Researcher: The target is a toxin from Desulfovibrionaceae: MTPEQLANSYLAALWDGILPVNPIKFANAIGLQVIPEESLQGCNRSGEYREGVIAFNPGHHSNRTRFTVAHELGHHALQHGPSARETHSFGYSWKEQQANEFAASLIMPREAITQLLSEGVTNLNDMARSFGVSPRAMEIRLERLGYL

The starting nanobody, numbered sequentially along its chain, is: QVQLQESGGGLVMTGGSLRLSCAVSGRTRGLVAMAWFRQAPGKEREFVSGMFLAGGKTYSADSVKDRFTISRDKTKNTVYLQMNSLKPEDTAVYYCAALRIKRSGSFYEPSSYNYWGQGTQVTVSS

Modeller: All structures and binding outcomes here are computed, not measured.

Researcher: Round one changes the binder's Phe52 to Trp, in CDR2. What happens?

Modeller: It underperforms badly in silico. Phe52 rests against target Ser118, Gly120 and Thr122, where a helix runs into a loop. With Trp, no reliable binding arrangement emerges, so the double ring may be too bulky. The starting design remains our reference, the best so far.

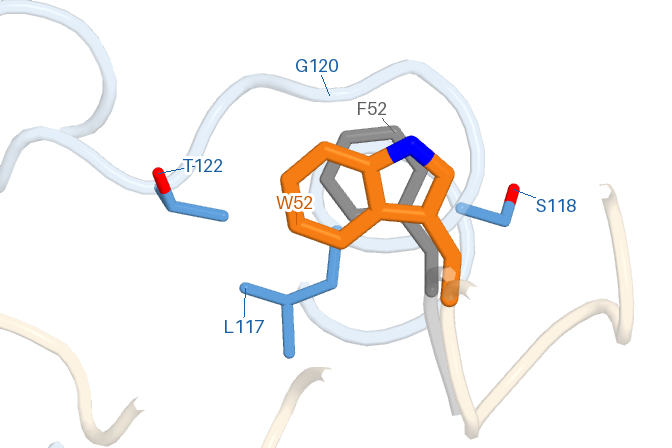
Phe52 to Trp, with the old side chain gray, the new one orange, and target Leu117, Ser118, Gly120 and Thr122 blue. Only one of the repeated predictions is pictured each time, with dashes for its possible hydrogen bonds; only those that persist from model to model count as bonds in the text.

Researcher: What about Arg103 to Gly with Gly105 to Ser, in CDR3?

Modeller: Predicted binding is far worse. Arg103 forms a salt bridge with target Glu139 and backbone hydrogen bonds with target Asn125, while Gly105 grazes target Asn123. The variant cannot be placed with confidence. Losing the charge pair could explain this, though either edit may contribute.

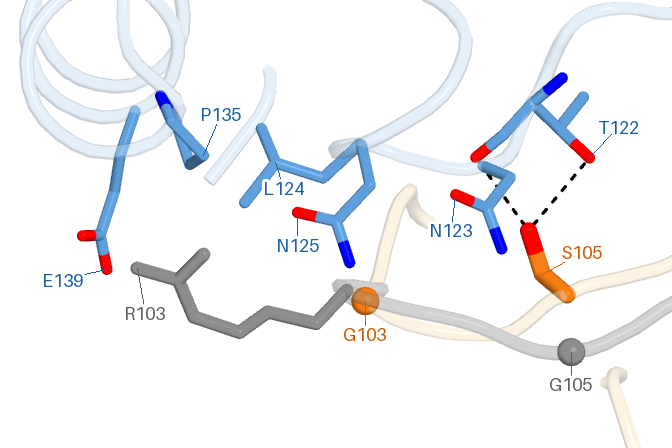
Arg103 to Gly and Gly105 to Ser, near target Asn123, Asn125 and Glu139.

Researcher: And Arg103 to Thr alone?

Modeller: That also underperforms heavily in silico, and its placement is uncertain. Thr is short and neutral, which suggests that Arg's reach and charge toward target Glu139 matter.

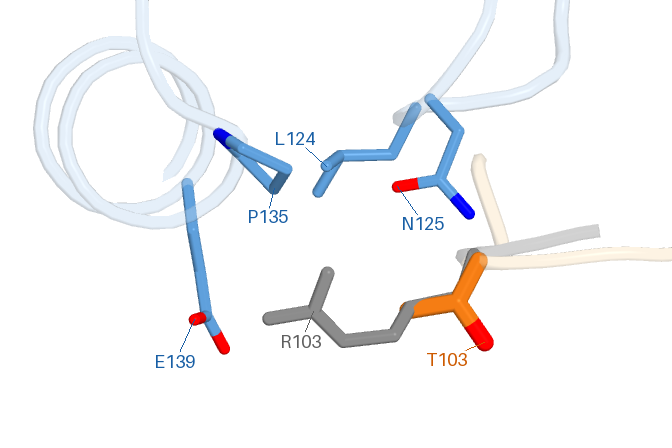
Arg103 to Thr, near target Asn125 and Glu139.

Researcher: How do Lys57 to Arg in CDR2 and Lys102 to Gln in CDR3 fare together?

Modeller: They outperform the reference in silico, and both are kept. Lys57 only brushes target Ser118, whereas Arg hydrogen-bonds to the backbone of target Glu119. Gln102 retains Lys's backbone bond to target Leu124 and adds packing and hydrogen bonds with target Thr122. Binder Ala54 also shifts from target Thr114 to Ser118. The added bonds plausibly help, but neither edit can claim the gain alone.

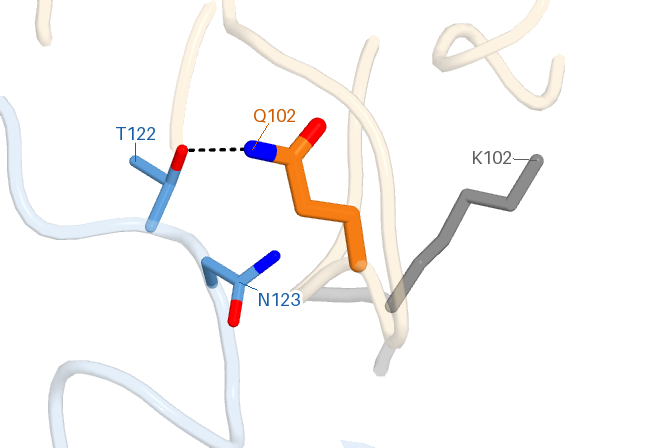
Lys102 to Gln, beside target Thr122 and Asn123.

Researcher: What does Ala54 to Ser do in CDR2?

Modeller: It is predicted to bind worse. Ala54 sits against Leu117 and Ser118 on the target helix, and the Ser variant has no dependable fit. A hydroxyl may be costly to bury where a methyl group suffices.

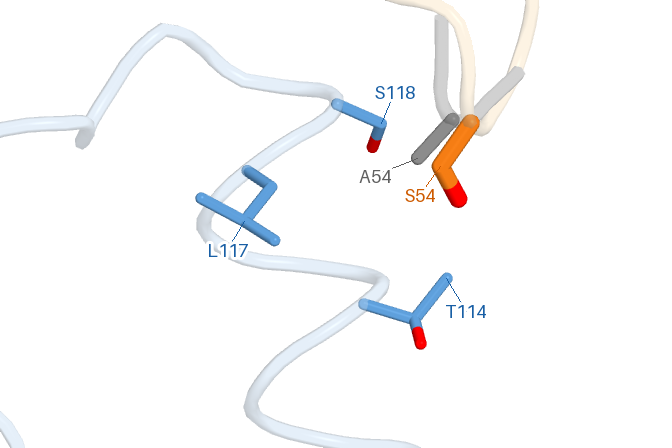
Ala54 to Ser, near target Thr114, Leu117 and Ser118.

Researcher: And Val32 to Phe in CDR1, with Arg100 to Leu in CDR3?

Modeller: The pair underperforms by a wide margin in silico. Val32 nestles among target Leu117, Thr122 and Tyr147, while Arg100 only skims that tyrosine. The new contacts are unresolved. Phe may overfill Val's space, but the lost charge could also matter.

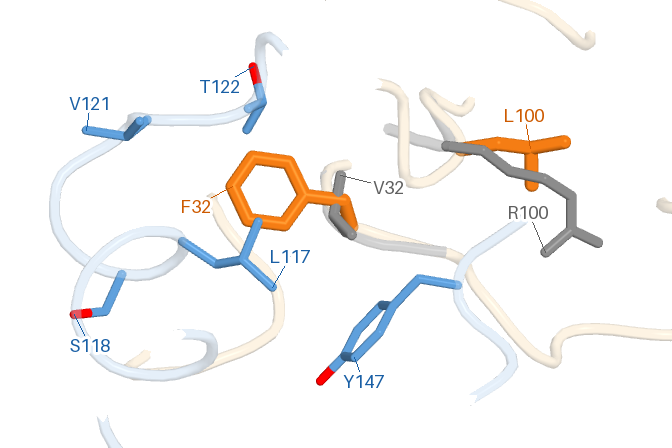
Val32 to Phe and Arg100 to Leu, overlaid on the reference pose near target Leu117, Thr122 and Tyr147.

Researcher: What comes of Ile101 to Trp with Arg103 to Asn, both in CDR3?

Modeller: Much worse predicted binding, with no convincing complex. Ile101 fills a hydrophobic patch of target Leu124, Leu142, Tyr147 and Leu148, and Arg103 pairs with target Glu139. Trp might crowd the patch, and Asn cannot form the salt bridge.

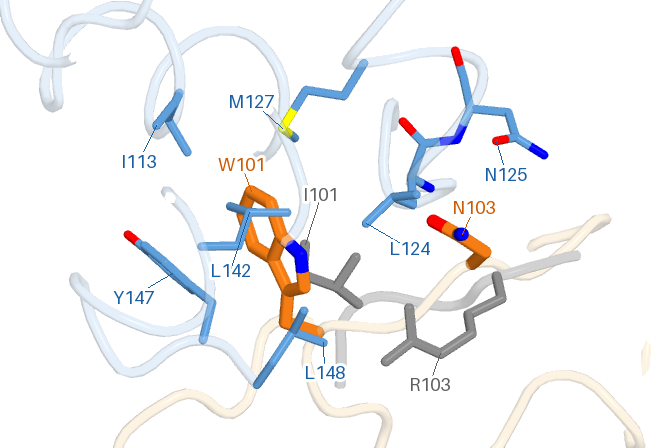
Ile101 to Trp and Arg103 to Asn, overlaid on the reference pose near target Leu124, Asn125, Leu142 and Tyr147.

Researcher: How about Ile101 to Val?

Modeller: It underperforms in silico, and its position on the target is unclear. Val is one carbon smaller, so it probably fills that same patch less completely.

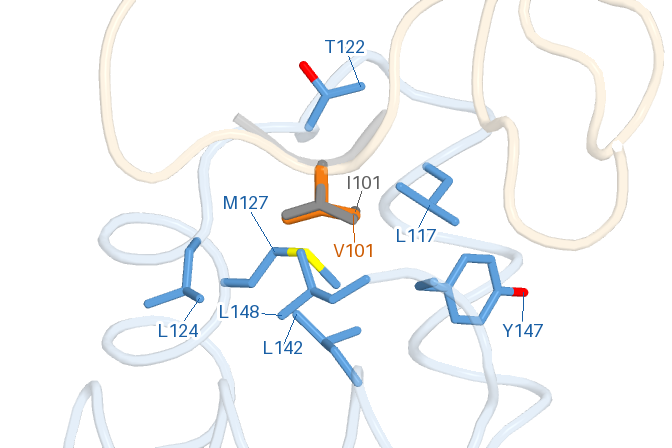
Ile101 to Val, among target Leu124, Leu142, Tyr147 and Leu148.

Researcher: What happens with Phe52 to Leu?

Modeller: It is predicted to bind far better and becomes the reference. Leu keeps Phe's contact with target Gly120 but gives up target Thr122. Elsewhere, binder Arg27 gains a hydrogen bond to the backbone of target Leu148, while binder Arg57 loses its bond to target Glu119. A smaller hydrophobic side chain may let the whole nanobody settle more comfortably.

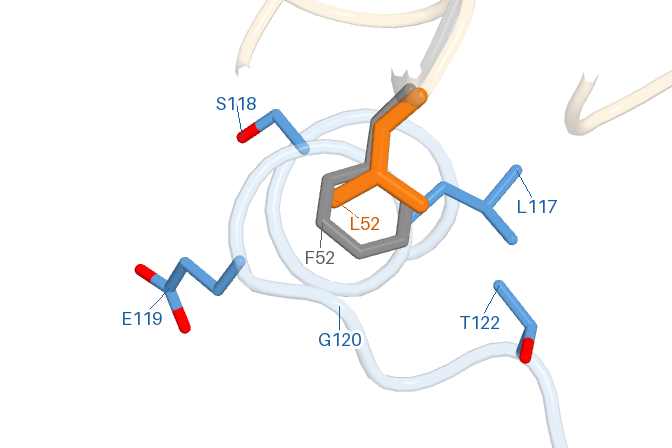
Phe52 to Leu, near target Ser118, Gly120 and Thr122.

Researcher: And Arg57 to Phe?

Modeller: In silico, it underperforms severely. Arg57 now only grazes target Ser118 and Glu119, yet the Phe variant finds no trustworthy fit. Such light contacts explain little, though a positive charge may suit the nearby glutamate.

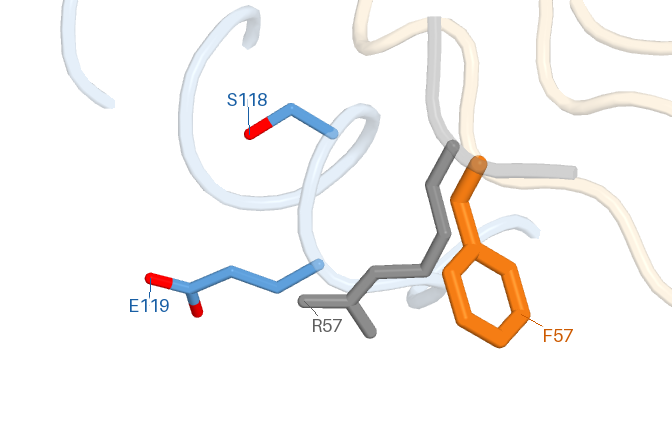
Arg57 to Phe, beside target Ser118 and Glu119.

Researcher: This round changes Tyr108 to Leu, in CDR3. How does it fare?

Modeller: It outperforms the reference in silico and is carried forward. Neither side chain touches the target consistently, but backbone hydrogen bonds appear from binder Arg103 to target Asn125 and from binder Gly105 to target Asn123. The effect seems indirect, perhaps through the shape of CDR3.

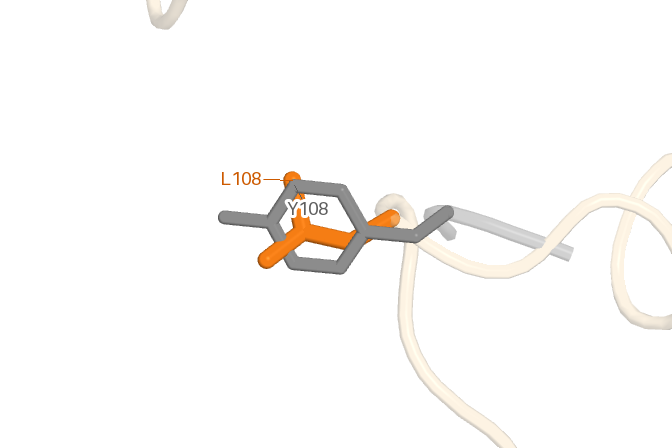
Tyr108 to Leu, with no target residue near enough to show.

Researcher: What about Leu99 to Phe, also in CDR3?

Modeller: Predicted binding is worse. Leu99 hardly reaches target Thr122, whereas Phe presses against it. The contacts don't explain the loss, but they show that closer contact need not help.

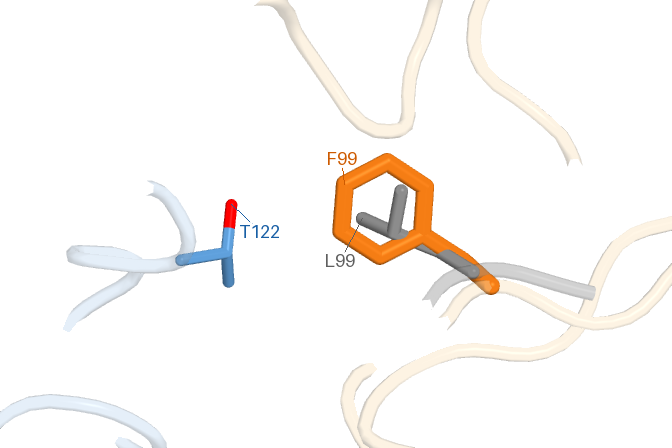
Leu99 to Phe, beside target Thr122.

Researcher: And Arg27 to Phe with Gly30 to Asp, in CDR1?

Modeller: Together they underperform in silico. Phe loses Arg's bond to the backbone of target Leu148 and finds no lasting partner. Gly30 skims target Gly146 and Tyr147, while Asp leans on that tyrosine. Binder Ile101 also loses contact with target Thr122. The losses may outweigh the new packing, though the edits cannot be separated.

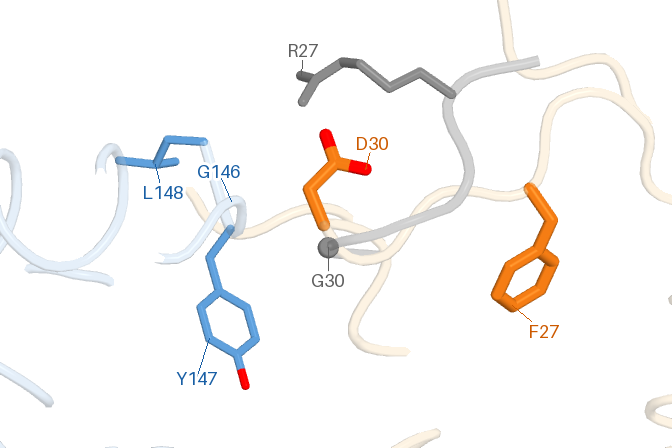
Arg27 to Phe and Gly30 to Asp, near target Gly146, Tyr147 and Leu148.

Researcher: How does Leu52 to Thr compare?

Modeller: It is predicted to bind worse. Thr trades target Gly120 for Leu117 and Ser118, hydrogen-bonding to the serine's backbone. Meanwhile, binder Ala54 loses target Leu117, and binder Ile101 loses target Thr122. The new bond seems to come at the expense of packing elsewhere.

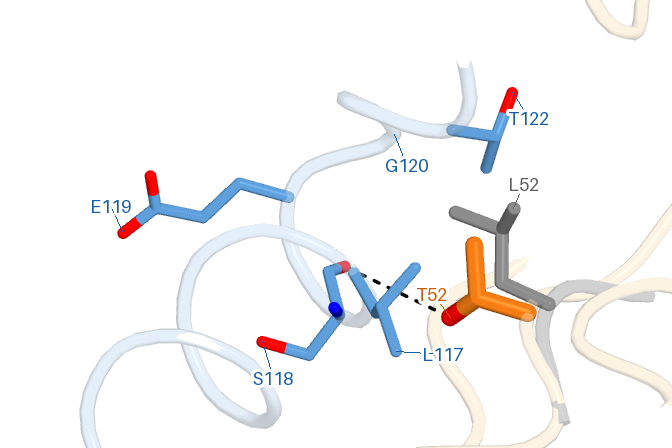
Leu52 to Thr, near target Leu117, Ser118 and Gly120.

Researcher: What does Ser104 to Asp do in CDR3?

Modeller: Predicted binding is about the same, so Ser stays. Ser104 lightly touches target Asn123 and Asn125, and Asp hydrogen-bonds to the latter. That bond may merely replace one with water.

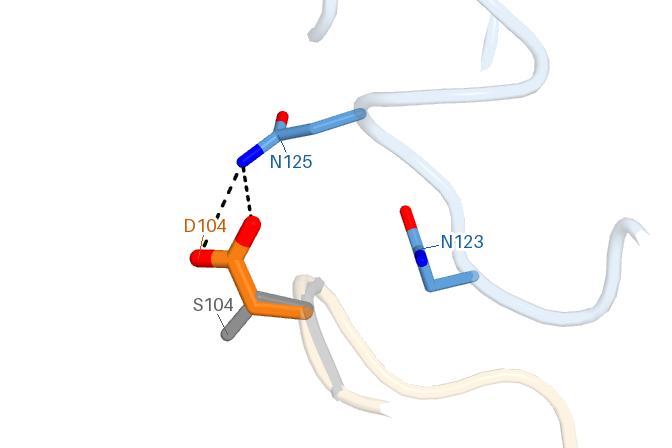
Ser104 to Asp, beside target Asn123 and Asn125.

Researcher: And Gln102 to Arg with Phe107 to Tyr, in the same loop?

Modeller: They roughly match the reference in silico and are not kept. Arg preserves the bond to target Leu124, which runs between backbones and needs no particular side chain. Phe107 brushes target Thr122, while Tyr lies against target Gly120, with no evident net benefit.

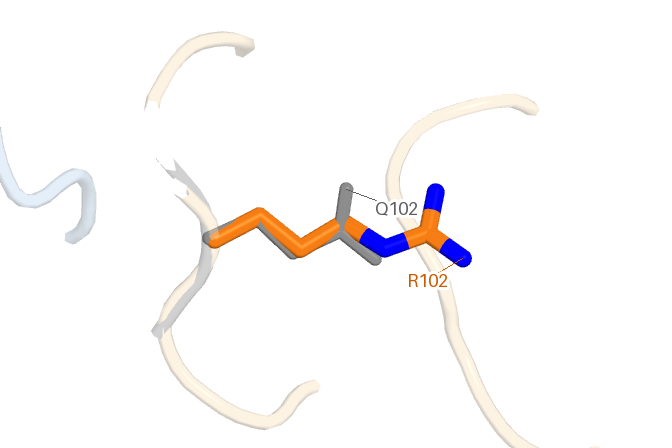
Gln102 to Arg, with no target residue close enough to draw.

Researcher: What happens with Leu52 to Lys?

Modeller: It underperforms sharply in silico. Leu rests on target Gly120, whereas the Lys variant has no credible placement. Lys would probably bury a charge without a partner.

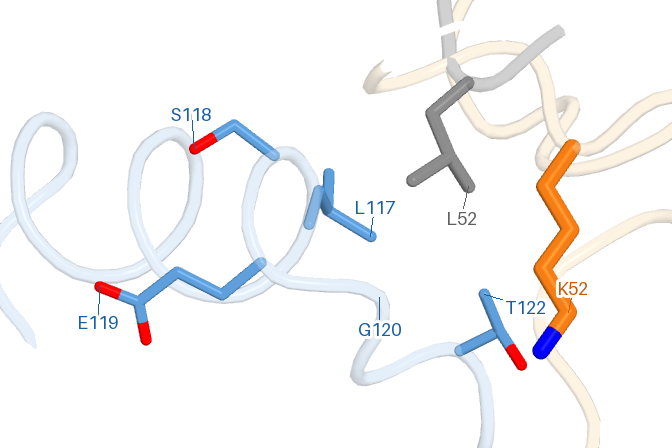
Leu52 to Lys, near target Glu119, Gly120 and Thr122.

Researcher: Which design is best overall?

Modeller: The one carrying Phe52 to Leu, Lys57 to Arg, Lys102 to Gln and Tyr108 to Leu. It is predicted to bind far better than the start, with a confidently modelled interface: QVQLQESGGGLVMTGGSLRLSCAVSGRTRGLVAMAWFRQAPGKEREFVSGMLLAGGRTYSADSVKDRFTISRDKTKNTVYLQMNSLKPEDTAVYYCAALRIQRSGSFLEPSSYNYWGQGTQVTVSS

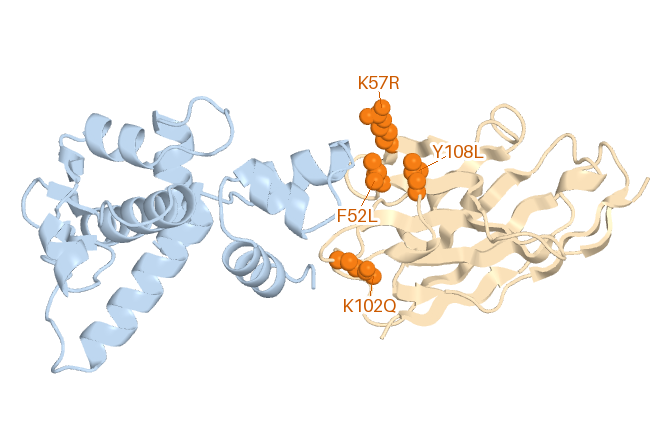
The final complex, with the target pale blue, the binder pale orange and the changed side chains as orange spheres.

Researcher: What does this target want from a binder?

Modeller: The predictions favor a closely fitted hydrophobic core edged with polar bonds. Binder Ile101 anchors it among target Leu117, Leu124, Leu142, Tyr147 and Leu148, with compact Val32 and Ala54 alongside. At binder position 52, medium-sized, nonpolar Leu does best against target Gly120.

Around that core, binder residues 102, 103 and 105 make backbone hydrogen bonds along target Asn123 to Asn125, apparently helped by Leu at binder position 108. Binder Arg103 supplies a long, positive partner for target Glu139, and binder Arg27 reaches the backbone of target Leu148.

On the binder, the predictions argue against shrinking Ile101, replacing Arg103 with short neutral residues, putting polar side chains at 52 or 54, and placing aromatic rings at 52, 57 or 99.